User: I have a nanobody and its target, the UPF0250 protein KA049_00085 from Betaproteobacteria.

Target: MTTPNNPPSALEELMEFPCDFNLKVMGYNQPELVSEVCAIIAANCSDFDPEGNVTTRASSSAKYVALTVMMRAESKAQLDVIYQALHNHPLVKITL

Starting nanobody: EVQLVESGGGLVQAGGSLRLSCVASGIPILTAALAWYRQPPGNERDWVATIILGEIDYADSVKGRFTVSRDNAKNTLYLQMNSLEPEDTATYYCWDDIREIWGQGTLVTVSS

Structure prediction before any mutation:
């Protein structure tokens, strides 16, 4: 079939990089959570400042901690690595 | 648009049962961090229960009487309230813990 046009039934969203990105993470309320999440981000972001770019809050039950990480996203590949590492982390429950 | 809408409140006699619903729009219920709160008349909001990825926690005051469940097909969170007492009288709110979004609330009145 040589018809060129695939109808856009599922439009692929184009992200323009670099961009500012707010990464939301929720995980178990244990001492290591924040530092280990920050280590994953720092390994993949050259200009990340954990003191200035991370806010934390206890969840409703206090068993969890919610983090908002403000980061500069440089590429889709960078974000994919970060999300995969967070997903694999035993203390991390939800990423957005 | 992300939204939580509660329903199912009403007047019920002590010892009775009631099921509240919280319909989520723009939030996939199975991956959400959701909670129930209640605000008794003239008081602050109190935590009731939390469900995060199937892990459920209850306030001591409702353990054994209240049950949280979800229906993925309807994208709905439920609160089944049994053995209701007059002190359970409150406006009940649905809360998204990670997005920090409240529903509008549904009033439950338990008469003695």
């Amino acid at each position: 079939m040589t018809t060129p046009n695939n109808p856009p039934s599922a439009l692929e969203e184009l992200m323009e990089f670099p961009c500012d990105f707010n990464l939301k993470v929720m995980g178990y309320n244990q001492p290591e959570l924040v530092s280990e999440v920050c280590a994953i981000i720092a390994a993949n972001c050259s200009d990340f400042d954990p003191e200035g770019n991370v806010t934390t809050r206890a969840s409703s039950s206090a068993k969890y901690v919610a983090l908002t990480v403000m980061m500069r996203a440089e590429s889709k590949a960078q974000l994919d690595v970060i999300y995969q590492a967070l997903h694999n982390h035993p203390l991390v429950k939800i990423t957005l | 648009e992300v939204q939580l809408v509660e329903s199912g409140g009403g007047l019920v006699q002590a010892g009775g049962s009631l099921r509240l619903s919280c319909v989520a729009s723009g939030i996939p219920i199975l991956t959400a961090a959701l909670a129930w709160y209640r605000q008794p008349p003239g008081n602050e909001r109190d935590w009731v229960a939390t469900i995060i990825l199937g892990e459920i926690d209850y306030a001591d005051s409702v353990k054994g009487r209240f049950t949280v469940s979800r229906d993925n097909a309807k994208n709905t969170l439920y609160l089944q309230m049994n053995s209701l007492e007059p002190e359970d009288t409150a406006t009940y709110y649905c809360w998204d813990d990670i997005r920090e979004i409240w529903g509008q609330g549904t009033l439950v009145t338990v008469s003695s």

How does the nanobody sit?

Expert: Every structure and outcome here is computed, not measured. Numbering is sequential along each chain, not an antibody scheme, and all mutations are in the nanobody.

Its A33, I52, L53 and I98 cover a strand surface that includes target M26, Y64, I94 and L96. Its Y37, W47, T50 and D97 meet the target's S59–S61 loop, while its acidic side chains pair with target R57, K63 and K93.

User: What does the first trial, E100R, do?

Expert: E100 in CDR3 forms a salt bridge with target R57. The mutation is predicted to weaken binding greatly. No reliable pose emerges, so repulsion between the two arginines is only a plausible explanation.

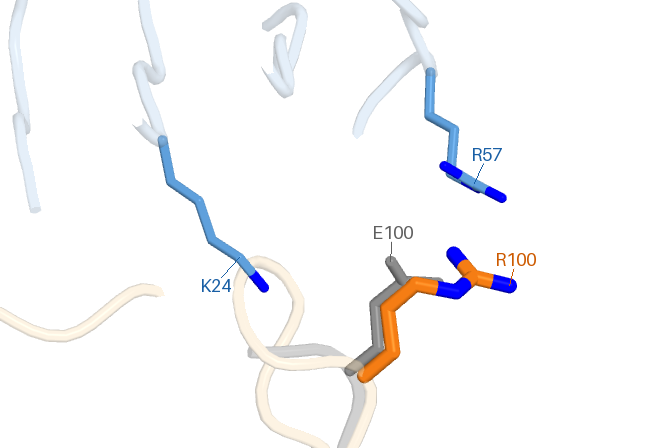
E100R near target K24 and R57, with the old side chain gray, the new one orange and target residues blue. In every panel, a dashed line is a polar contact in that particular model; a bond that most other predictions lack is treated as absent in the text.

User: And D97E?

Expert: D97 in CDR3 touches target S59, bridges to R57, and hydrogen-bonds to R57 through its backbone and to S60. The modelled interface improves, making D97E the incumbent. Glutamate keeps the hydrogen bonds, though not the salt bridge, and nanobody Y37 replaces T50 in bonding to target S60. The extra methylene may let the loop fit more comfortably.

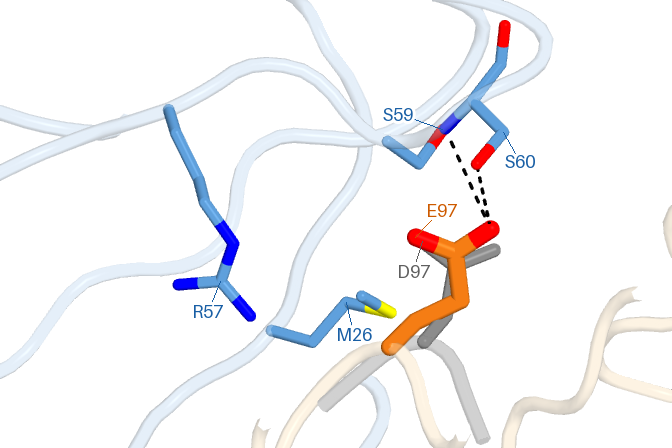
D97E with target M26, R57, S59 and S60.

User: What about E55M+R99Y?

Expert: In the incumbent, E55 in CDR2 pairs with target K63 and hydrogen-bonds to Y64; R99 in CDR3 rests against target L96. This variant is expected to be a weaker binder. M55 merely grazes target Y64, while Y99 touches target K24 and L96. Losing E55's polar bonds could be the cost, but the mutations come together.

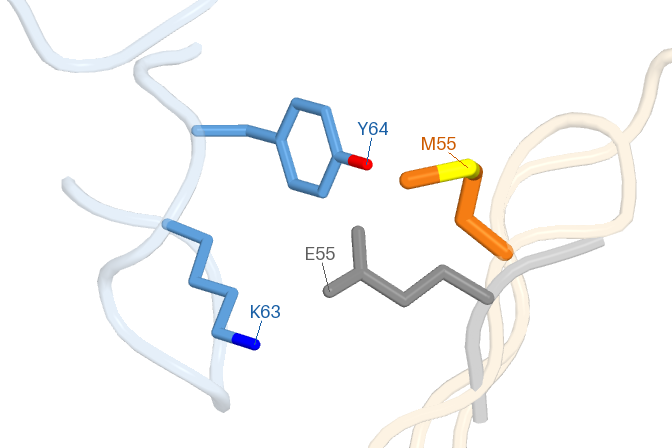
E55M with target K63 and Y64.

User: How does E97L fare?

Expert: E97 hydrogen-bonds to both the side chain and backbone of target S60. The modelled interface deteriorates sharply. Leucine touches target S59 and A66 but cannot make those bonds, and nanobody Y37 loses target S60 too. This site apparently suits a carboxylate better than a hydrocarbon.

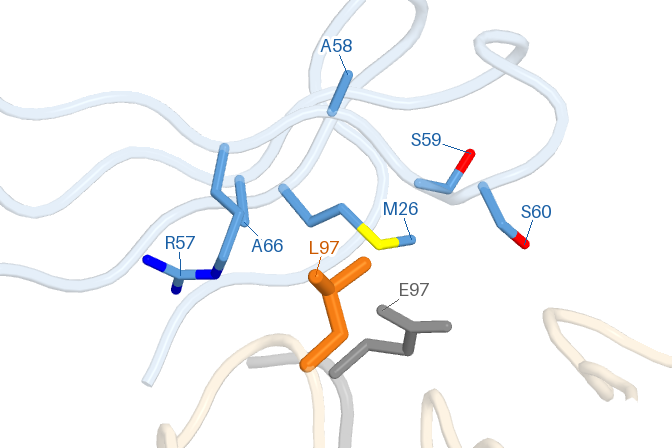
E97L with target M26, R57, S59, S60 and A66.

User: T31L, in CDR1?

Expert: T31 only brushes target I94. Predicted binding is essentially unchanged, so the incumbent stays. Leucine finds no lasting contact, suggesting a peripheral position.

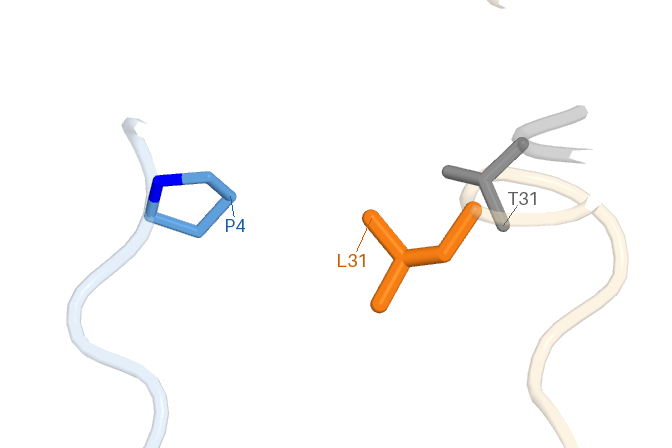
T31L with target P4.

User: What happens with E97H?

Expert: E97 lies along target S59 and S60, bonding to the latter. A much weaker binder is expected. Histidine touches target M26 and S59 without those hydrogen bonds; its largely neutral ring is probably a poor substitute for a flexible acid.

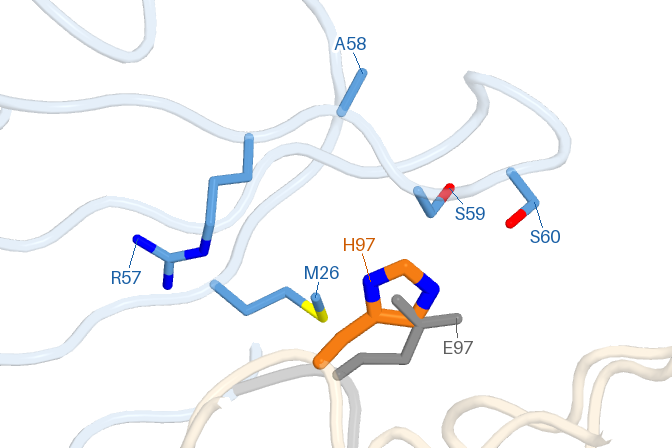
E97H with target M26, R57, S59 and S60.

User: And E97H+R99M?

Expert: This replaces E97's grip on target S60 and R99's contact with target L96. The pair is predicted to weaken binding severely. M99 shifts to target K24, and here H97 does bond to target S60. Since histidine also fares badly alone, those bonds seem insufficient; charge or shape may matter too.

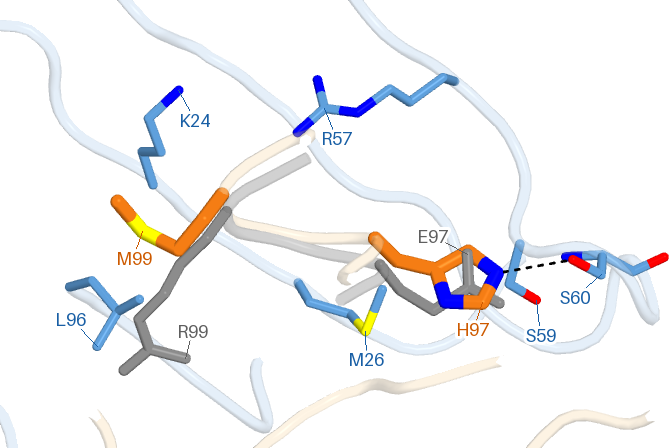
E97H+R99M with target K24, M26, R57, S60 and L96.

User: What does R99W do?

Expert: R99 touches just target L96. The modelled interface is about as good as before, and the incumbent stands. Tryptophan adds contact with target K24, while nanobody E100 loses a salt bridge to that lysine. Arginine's charge appears dispensable here.

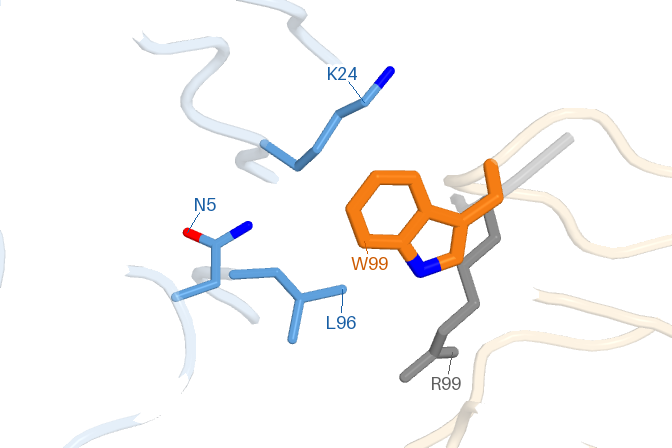
R99W with target N5, K24 and L96.

User: How about I52V+I98M?

Expert: I52 in CDR2 contacts target M26 and Y64; I98 in CDR3 covers target K24, M26, I94 and L96. Together the mutations are predicted to strengthen binding, and both join D97E in the incumbent. V52 keeps the same partners, while M98 adds target V25 and a backbone hydrogen bond to K24. Unbranched methionine may settle closer to the strand, though neither mutation is isolated.

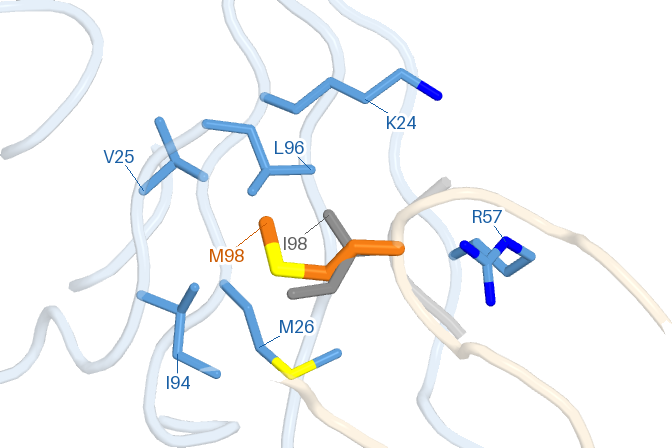
I98M with target K24, V25, M26, I94 and L96.

User: And M98F+R99F?

Expert: M98 spans target K24–M26, I94 and L96, and R99 also meets target L96. The modelled interface deteriorates substantially. The phenylalanines keep those neighbours, but the backbone bond to target K24 disappears. A rigid ring at 98 may fit poorly, although F99 could contribute.

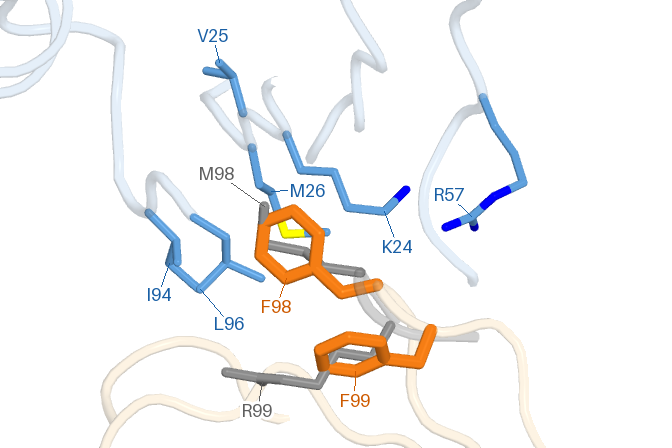
M98F+R99F with target K24, V25, M26, I94 and L96.

User: What about M98T?

Expert: M98 covers that same patch and bonds through its backbone to target K24. This is expected to be a far weaker binder. Threonine reaches only target I94 and L96, so it is probably too short and polar for the site.

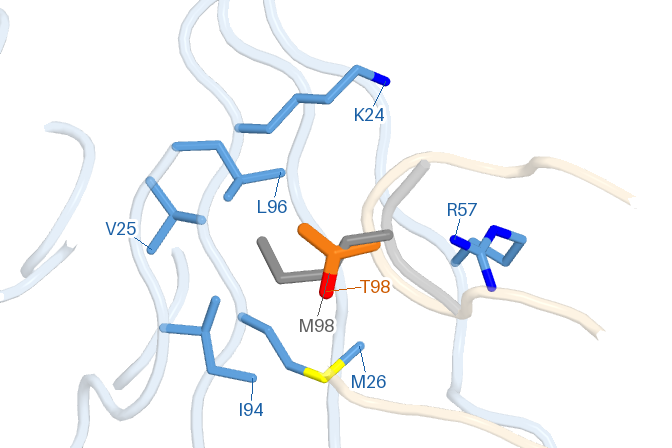
M98T with target K24, V25, M26, I94 and L96.

User: What does T50E do?

Expert: T50 in CDR2 now makes only glancing contact with target S60 and S61. The mutation is predicted to strengthen binding and enters the incumbent. Glutamate hydrogen-bonds to target S59 and S61 and the backbones of S60 and S61, and touches Y64. Its longer reach likely brings an acceptor to the loop's hydroxyls and amides.

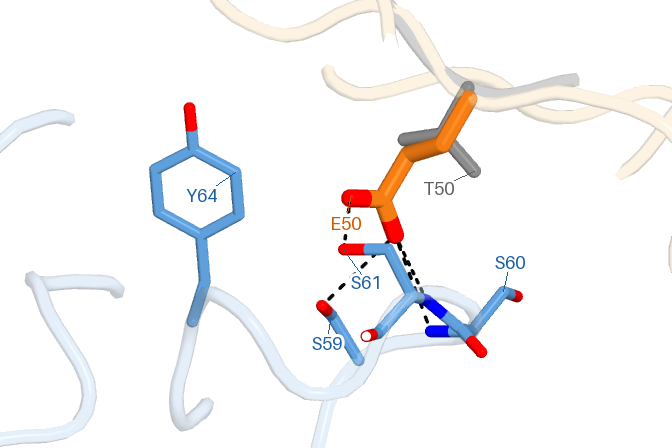
T50E with target S59, S60, S61 and Y64.

User: How does A35P+M98I fare?

Expert: A35 in CDR1 skims target S60, while M98 lies across target K24–M26, I94 and L96. The modelled interface deteriorates markedly. P35 presses against target S60, E50 loses some loop bonds, and I98 gives up target V25 and the bond to K24. Proline may disturb the loop contact, but either mutation could be responsible.

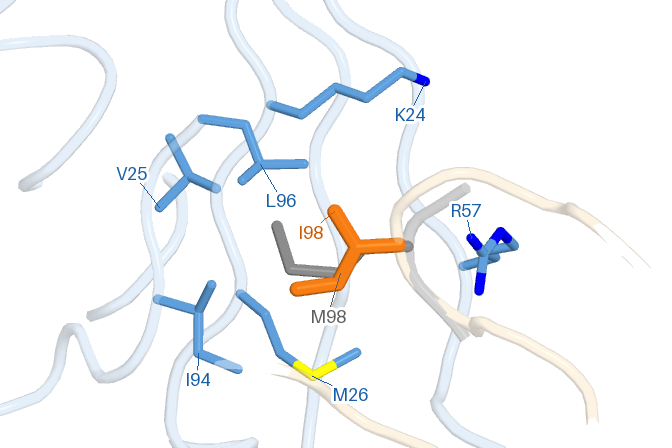
M98I with target K24, V25, M26, I94 and L96.

User: And A32F+M98K?

Expert: A32 in CDR1 scarcely reaches target I94; M98 fills the patch beside target K24. A considerably weaker binder is expected. F32 remains marginal, and K98 loses target K24 and V25. A positive charge on a hydrophobic patch next to a lysine is the likely problem, though F32's share is unknown.

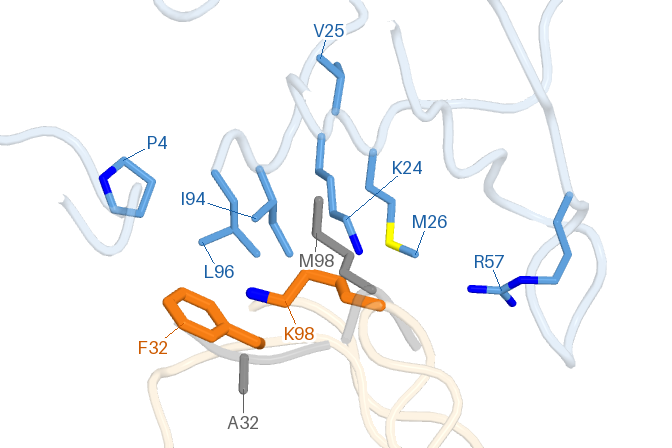
A32F+M98K with target P4, K24, V25, M26, I94 and L96.

User: What happens with E97K?

Expert: In this incumbent, E97 bonds to target S60, touches M26 and S59, and forms a salt bridge with R57. The swap is predicted to weaken binding dramatically. Lysine loses the bonds to target S60 and places a positive charge near R57, probably turning attraction into repulsion.

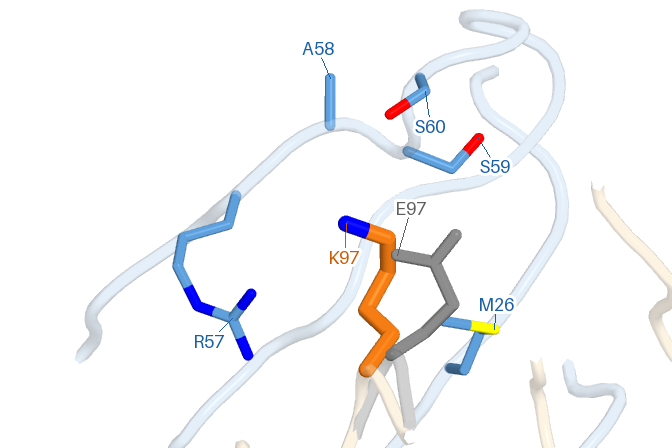
E97K with target M26, R57, S59 and S60.

User: And A32P?

Expert: A32 has just its faint contact with target I94. Predicted binding hardly moves, so the incumbent remains. Proline nestles against target I94 and L96, but nanobody E50 loses contact with target Y64, and E55 its bond to target Y28. The gains and losses may cancel.

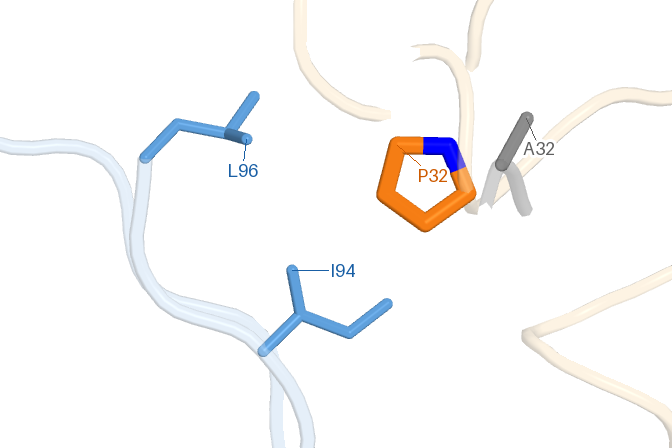
A32P with target I94 and L96.

User: Which design is best overall?

Expert: The incumbent carrying T50E+I52V+D97E+I98M. It is expected to be a much stronger binder than the start, and its interface is predicted with confidence.

Final nanobody: EVQLVESGGGLVQAGGSLRLSCVASGIPILTAALAWYRQPPGNERDWVAEIVLGEIDYADSVKGRFTVSRDNAKNTLYLQMNSLEPEDTATYYCWDEMREIWGQGTLVTVSS

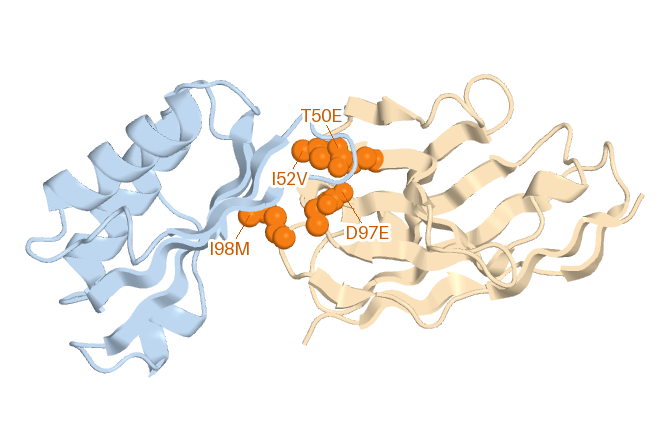
The final complex, with the target pale blue, the nanobody pale orange and side chains differing from the start as orange spheres.

User: So what does this target want from a binder?

Expert: The predictions favor glutamates at nanobody positions 50 and 97, hydrogen-bonding to the target's S59–S61 loop, with framework Y37 and W47 alongside. They favor flexible, hydrophobic methionine at 98 across target K24–M26, I94 and L96, in a design where V52 covers target M26 and Y64. The best design also keeps E100 facing target R57, and E55 and D57 facing target K63.

The models argue against positive charge at 97 or 100, leucine or histidine at 97, and threonine at 98. Phenylalanine, lysine and a return to isoleucine at 98 also fare poorly, though only in paired mutations. Positions 31, 32 and 99 tolerate the single substitutions tried, with no predicted gain.